Researcher: The target is ubiquitin-specific protease 12.

Target sequence: MQDLRPIPPPVKSKEEILLFFKLYDPLKEELRYVGRLFVKANGKPGEILTKLNEMSGFGPEEEIELFEEIKFEPKVMCEHIDKKLTFRGNQLEDGDIICFQKLPQVGSSEQRHYPDVPSFLEYVHNRQVFCEL

Starting nanobody sequence: QVQLQESGGGLVQAGGSLRLSCAASGRIPSINVYGWFRQAPGKEREFVAAVLSTTGITYNADSVKGRFTISRDNAKNTVSLQMNSLKPEDTAVYYCAAPERLKGFLTGNVYWGQGTQVTVSS

Predicted starting complex, target first:
């Protein structure tokens, strides 16, 4: 029979990691925080796409792409997240930041200056360098 | 498991050019990023450039932007750093670096080469 004393506050499971999410909107040229999720490290990004769409006000089957945001001062860099791998297989760890966006549409992306996360992050960095001159 | 060997360092006059090469051997398929760092005497090792193997995207430190170009040679399994318009402040030991992902540069989980000396005289 287990002891009925109060259970101590839960600690982070070694099987879960906490990830933070930002949505890139190429029309607004805006990268904004939308929330955080605990995910199973052996789970796959495909398991959370519907939830990310809900957090963003998208339809549940909207196709989105994911990038890890990496702060490497003075730059912010990014690396694509492979949906076919687990979160651990993408080497994601507790506290990592994921930027996501709708898949660019042919024709629509041709009218945007920064159609994706990598191009937008490069633009932001170049603005900072230019302003400091 | 990954072994990196730099070459191409030497003495060059200001305004000159050098091309560094880094040959990688061992467990190469798990390495998605290659980079160059440099360390001048009495200074901390600093980032120079990186290339992501899968996308070909490159990053350069602002101090070398427009002068240095990192590239990968798929046929030779090497990474190169073309250094143009060299200045005396570029004098340093240059190290090839290979983390599995870009964030390895931050965490220190990086395979390092032995370094090659570049000296730029005025």
């Amino acid at each position: 029979m287990q002891d009925l004393r109060p259970i101590p506050p839960p600690v982070k499971s070694k099987e879960e990691i906490l990830l933070f999410f930002k949505l890139y909107d190429p029309l607004k040229e805006e990268l904004r925080y939308v929330g955080r999720l605990f995910v199973k490290a052996n789970g796959k990004p495909g398991e959370i796409l519907t939830k990310l769409n809900e957090m963003s006000g998208f339809g549940p089957e909207e196709e989105i792409e994911l990038f890890e945001e990496i702060k490497f001062e003075p730059k912010v860099m990014c690396e694509h997240i492979d949906k076919k791998l687990t979160f651990r297989g993408n080497q994601l760890e507790d506290g990592d930041i994921i930027c996501f966006q709708k898949l660019p549409q042919v024709g629509s992306s041709e009218q945007r200056h920064y159609p994706d996360v990598p191009s937008f992050l490069e633009y932001v960095h170049n603005r900072q360098v230019f302003c400091e001159l | 498991q990954v072994q990196l060997q730099e070459s191409g360092g030497g003495l060059v006059q200001a305004g000159g050019s050098l091309r560094l090469s880094c040959a990688a051997s061992g467990r190469i398929p798990s390495i998605n990023v290659y980079g160059w760092f440099r360390q001048a005497p009495g200074k901390e090792r600093e980032f120079v450039a990186a290339v992501l193997s899968t996308t070909g995207i490159t990053y350069n430190a602002d101090s070398v932007k427009g002068r240095f170009t990192i590239s990968r040679d798929n046929a030779k399994n090497t990474v190169s750093l073309q250094m143009n318009s060299l200045k005396p402040e570029d004098t340093a030991v240059y190290y090839c670096a290979a983390p599995e992902r870009l964030k390895g540069f931050l965490t220190g989980n990086v395979y390092w080469g032995q370094g090659t000396q570049v000296t730029v005289s005025s």

Modeller: The structures and outcomes here are all computed predictions, with no lab measurement behind them.

Researcher: Numbering sequentially along each chain, what does Arg101Gly in the nanobody's CDR3 do?

Modeller: Predicted affinity decreases sharply. Arg101 forms salt bridges with target Glu68 and Glu79, lies against Glu79, Asn90 and Gln91, and hydrogen-bonds to the Asn90 backbone. Glycine has neither the charge nor the reach to serve this acidic patch, and the candidate cannot be placed reliably on the target. The starting sequence remains the working design.

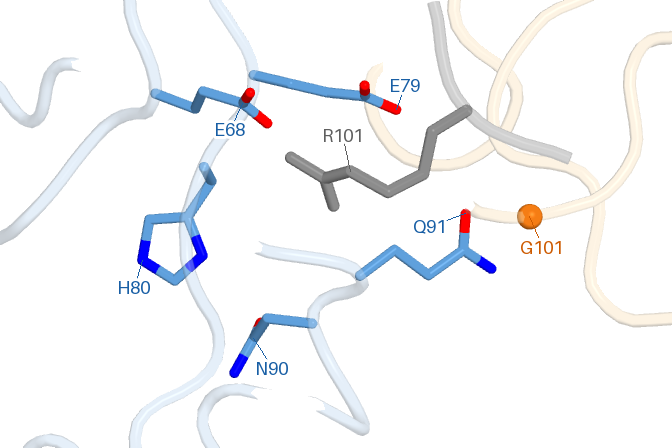
Arg101Gly laid onto the earlier pose, with the old side chain in gray, the new residue in orange and target Glu68, Glu79, His80, Asn90 and Gln91 in blue. These views use one predicted model apiece and draw its polar contacts as dashes; the text follows the consensus of the predictions, so the two can differ.

Researcher: What about Leu106Thr, further along CDR3?

Modeller: It decreases predicted affinity. Both residues rest against target Phe72, but the smaller, more polar threonine probably covers that aromatic ring less well. Leucine stays.

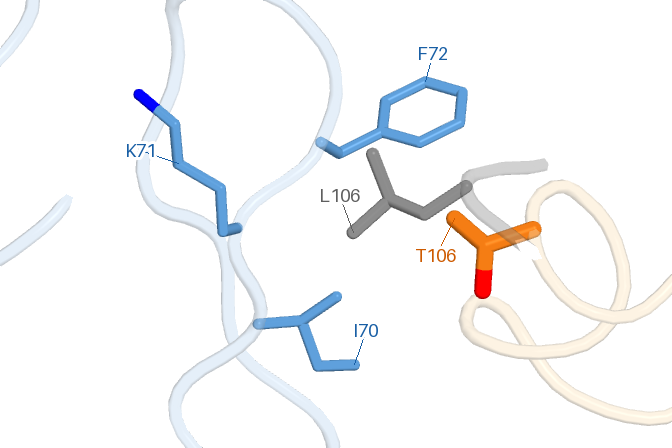
Leu106Thr beside target Ile70, Lys71 and Phe72.

Researcher: And Phe105Leu, next door?

Modeller: Predicted affinity decreases here too. The binder's Phe105 also leans on target Phe72, whereas leucine only grazes it, suggesting that the broad ring matters. A hydrogen bond from framework Lys65 to target Asn126 disappears as well.

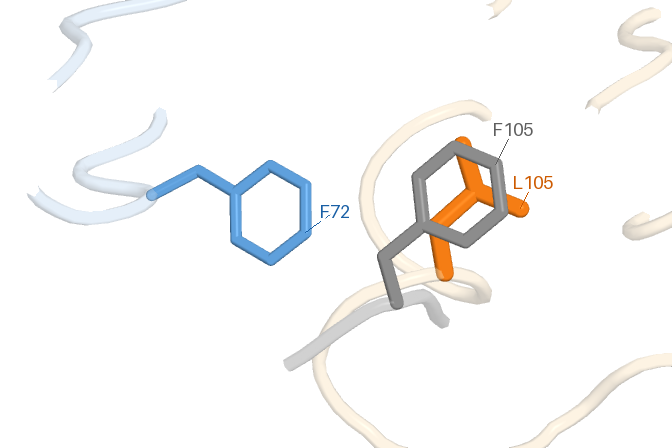
Phe105Leu with target Phe72.

Researcher: How does Tyr59Phe in CDR2 fare?

Modeller: There is a large decrease in predicted affinity. Tyr59 sits against target Met77 and hydrogen-bonds to the backbone of Cys78. Phenylalanine lacks only the hydroxyl, yet no dependable binding arrangement emerges, so that bond is probably an important anchor.

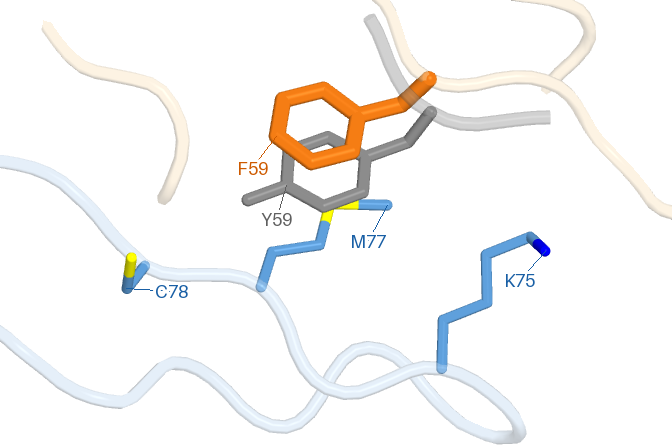
Tyr59Phe near target Lys75, Met77 and Cys78.

Researcher: Staying in CDR2, what happens with Leu52Phe?

Modeller: Predicted affinity decreases. Leucine fits against target Glu79, while phenylalanine merely brushes Cys78, and the binder's Tyr59 loses its bond to the Cys78 backbone. The bulkier ring may disturb how CDR2 meets this strand.

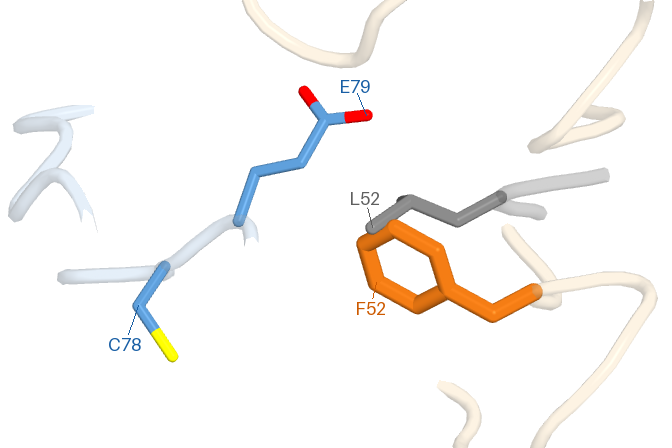
Leu52Phe alongside target Cys78 and Glu79.

Researcher: What does Leu106Asn do in CDR3?

Modeller: This edit decreases predicted affinity. Asparagine keeps the contact with target Phe72 and even adds a hydrogen bond to the Lys71 backbone. Together with the threonine result, that suggests hydrophobic coverage is worth more here than an extra polar bond.

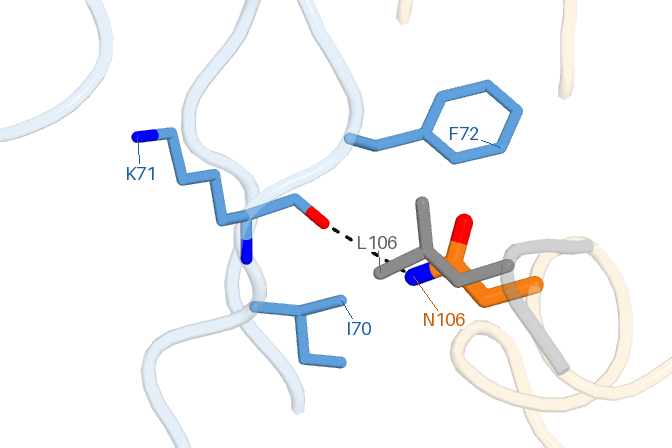
Leu106Asn with target Ile70, Lys71 and Phe72.

Researcher: And the same residue one position earlier, Phe105Asn?

Modeller: Again, predicted affinity decreases. Asparagine gives up the packing against target Phe72 without finding a stable partner, and the nanobody docks differently. The aromatic contact may help set its orientation.

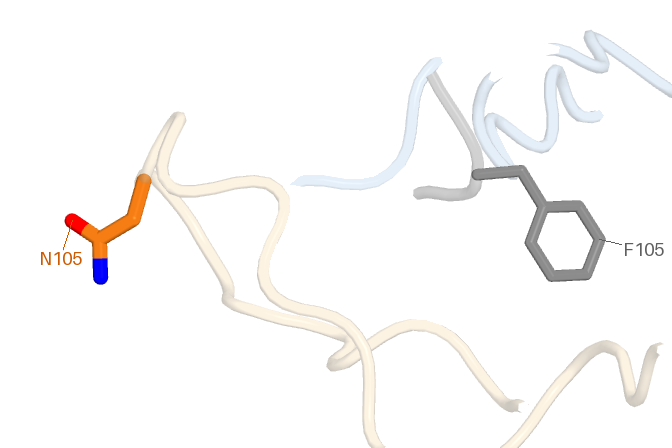
Phe105Asn, with the old binder laid onto the new pose.

Researcher: What comes of pairing the CDR3 edits Arg101Ser/Leu102Phe?

Modeller: Predicted affinity decreases greatly. Serine cannot replace the arginine's salt bridges, and phenylalanine enlarges a leucine that nestles among target Ile70, Met77 and Glu79, its backbone bonded to Glu79. The candidate has no trustworthy placement. Losing arginine could be enough, but the two effects cannot be separated, and neither edit is kept.

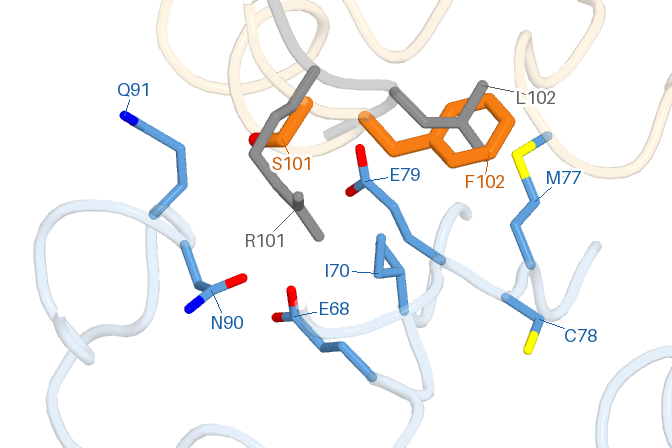
Arg101Ser/Leu102Phe among target Glu68, Ile70, Met77, Glu79, Asn90 and Gln91.

Researcher: How about Thr54Arg in CDR2?

Modeller: Predicted affinity increases. Threonine makes no lasting contact, whereas arginine lies against target His80. Its length appears to extend the interface without sacrificing an existing interaction. This candidate becomes the working design.

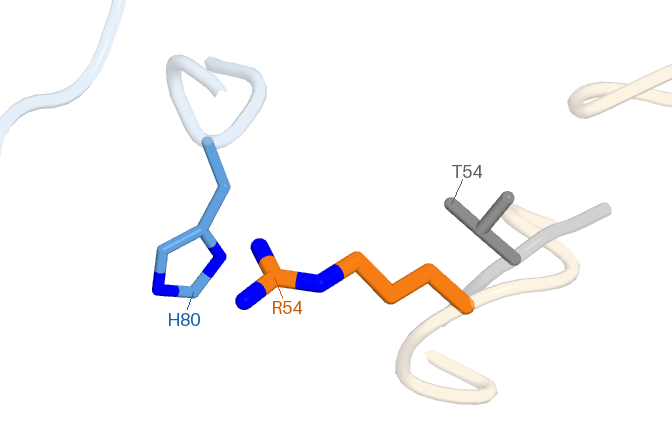
Thr54Arg beside target His80.

Researcher: On that background, what does Pro29Ser/Gly104Asn do?

Modeller: The pair increases predicted affinity, and both edits join the working design. Position 29, in CDR1, has no steady target contact before or after. In CDR3, Asn104 gains a hydrogen bond to target Gln91 that glycine lacks, while the binder's Glu100 loses its own bond to Gln91. That exchange may help, but neither edit can be credited alone.

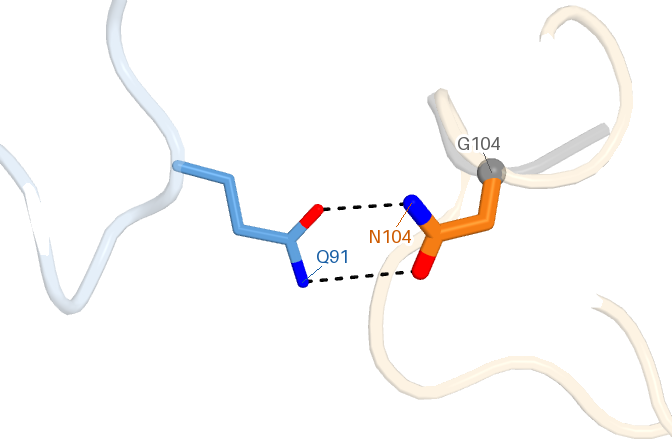
Gly104Asn with target Gln91.

Researcher: What if that position changes again, with Asn104Glu?

Modeller: A steep decrease in predicted affinity follows, so asparagine stays. Glutamate still hydrogen-bonds to target Gln91 and also packs against it, so the local contacts do not explain the result. Negative charge may be unwelcome near the target's acidic patch, and elsewhere framework Asp62 loses its packing with target His125.

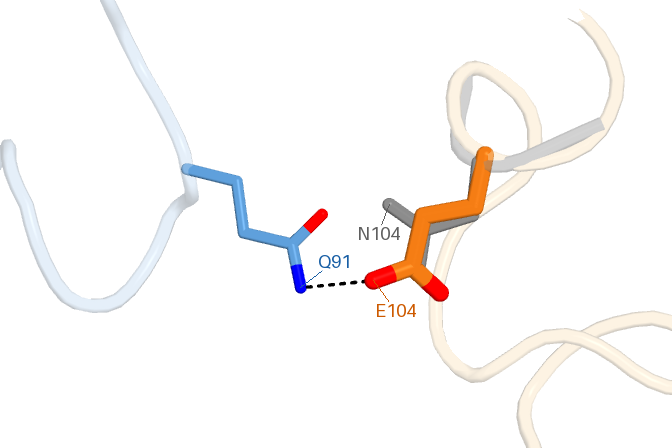
Asn104Glu next to target Gln91.

Researcher: Back in CDR2, how does Leu52Tyr compare?

Modeller: Predicted affinity decreases markedly. With leucine resting on target Glu79 the complex is well defined, but with tyrosine its geometry is uncertain. As with phenylalanine, an aromatic ring seems a poor fit here.

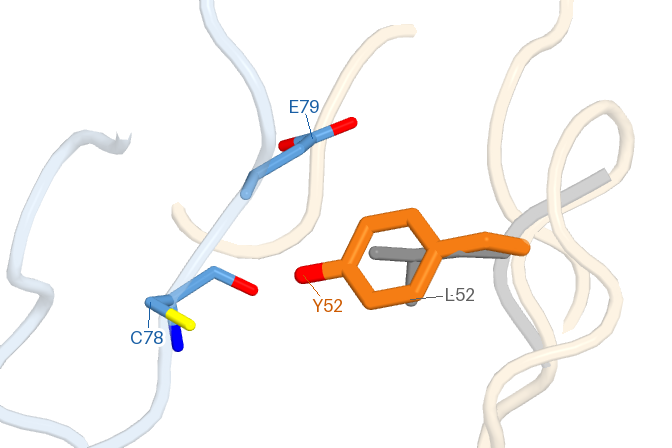
Leu52Tyr laid onto the earlier pose, with target Cys78 and Glu79.

Researcher: What is the effect of Leu102Ile in CDR3?

Modeller: It strongly decreases predicted affinity. Isoleucine retains the packing with target Ile70 and Met77 and the backbone bond to Glu79, and adds packing against Glu79. However, the nanobody shifts, and its Asp62 no longer rests on target His125. Branching closer to the backbone may alter how the whole binder sits, even with local contacts preserved.

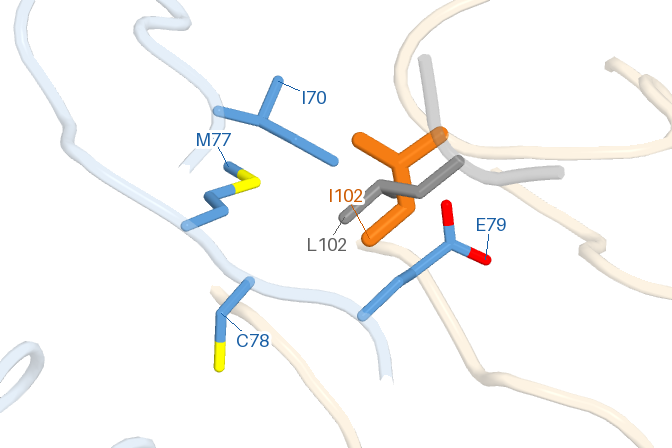
Leu102Ile among target Ile70, Met77, Cys78 and Glu79.

Researcher: And its neighbour, Lys103Thr?

Modeller: Predicted affinity decreases. Lysine forms salt bridges with target Glu68 and Asp96, lies along Glu68 and Ile70, and hydrogen-bonds to the Gln91 backbone. Short, neutral threonine holds none of these, and the binder adopts another orientation. Length and positive charge probably both matter.

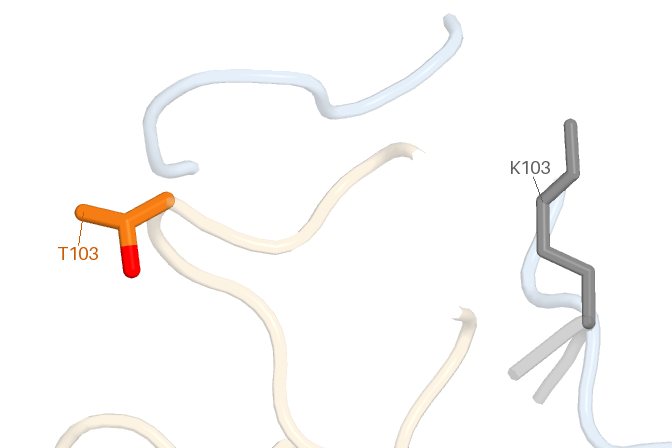
Lys103Thr, with the old binder laid onto the new pose.

Researcher: What about Leu52Phe/Glu100Met, spanning CDR2 and CDR3?

Modeller: The decrease in predicted affinity is large. This time phenylalanine packs against target Glu79, as leucine does. Binder Glu100 only skims target Glu79, Gly89 and Gln91, and methionine skims Glu79 and Gln91. These small differences leave the loss unexplained. Leu52Phe is unfavorable alone in the starting design, but its share here is unknown, and neither edit is kept.

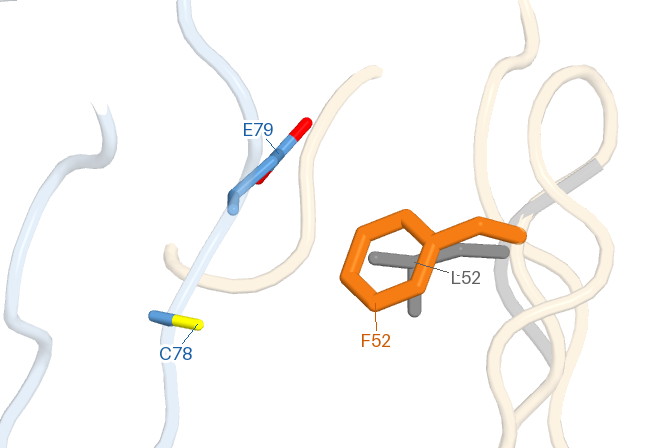
Leu52Phe near target Cys78 and Glu79.

Researcher: How does Tyr59Trp in CDR2 turn out?

Modeller: Predicted affinity decreases sharply, and no convincing complex is modelled. Tryptophan is larger and, although it can donate a hydrogen bond, probably cannot reproduce tyrosine's fit against target Met77 and the Cys78 backbone. Both replacements at this position point to a precisely placed hydroxyl.

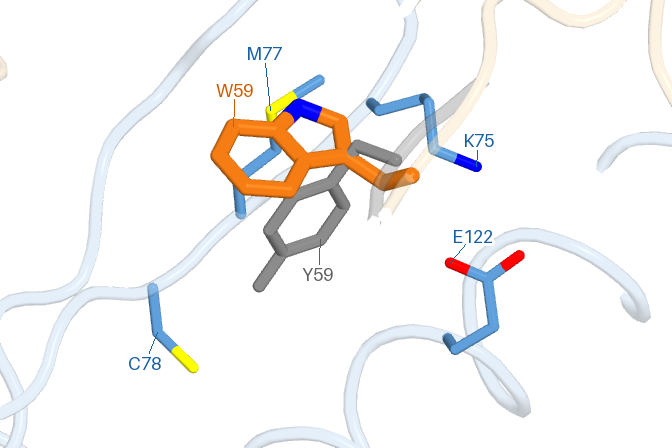
Tyr59Trp laid onto the earlier pose, with target Lys75, Met77, Cys78 and Glu122.

Researcher: And Ile57Tyr, in the same loop?

Modeller: It increases predicted affinity and enters the working design. Both residues lie against target Pro118, so no new partner explains the gain. Aromatic rings often stack well on proline, and tyrosine may offer it a better surface.

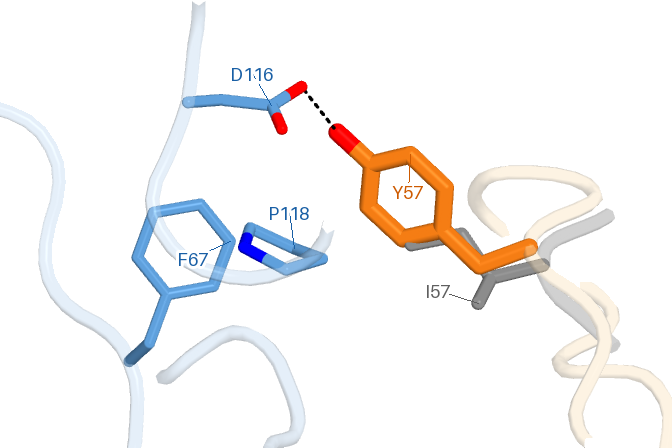
Ile57Tyr with target Phe67, Asp116 and Pro118.

Researcher: Which design is best overall?

Modeller: The one carrying Pro29Ser/Thr54Arg/Ile57Tyr/Gly104Asn, with a large increase in predicted affinity over the start. Its interface is confidently modelled, and its Arg54 now forms a salt bridge with target Asp82.

Final sequence: QVQLQESGGGLVQAGGSLRLSCAASGRISSINVYGWFRQAPGKEREFVAAVLSRTGYTYNADSVKGRFTISRDNAKNTVSLQMNSLKPEDTAVYYCAAPERLKNFLTGNVYWGQGTQVTVSS

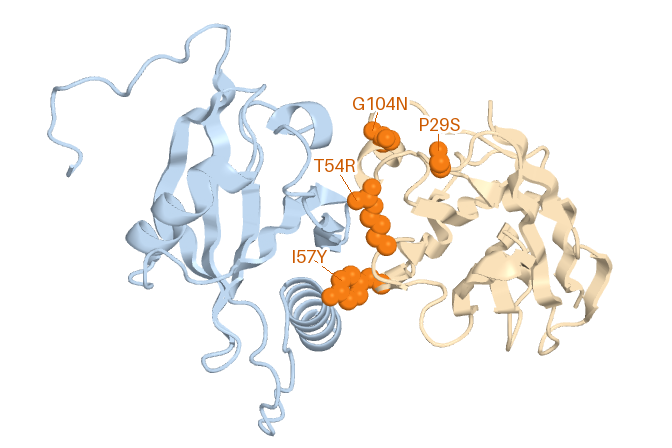
The whole final complex, with the target pale blue, the binder pale orange and the side chains that differ from the start as orange spheres.

Researcher: What does this target want from a binder?

Modeller: In CDR3, the predictions favor long, positive side chains, Arg101 and Lys103, facing target Glu68, Glu79 and Asp96. They also favor hydrophobic residues of particular shapes: Leu102 against target Ile70 and Met77, and Phe105 and Leu106 against target Phe72. In CDR2, they favor Tyr59, with its hydroxyl on the target's Cys78 backbone, and Leu52 beside target Glu79.

Around that core, gains come with Arg54 near target His80 and Asp82, and Tyr57 on target Pro118. Neutral Asn104 at target Gln91 is preferred to glutamate, though its advantage over glycine appears only together with Ser29. Framework Phe47 contacts target Phe72 and Met77, while framework Asp62 and Lys65 reach target His125 and Asn126, but no candidate edits them.

The predictions argue against removing the CDR3 positive charges, shrinking binder position 105, making 106 polar, or placing an aromatic ring at 52 or glutamate at 104. Even conservative edits such as Tyr59Phe and Leu102Ile are costly. They favor keeping the core intact and building contacts around it.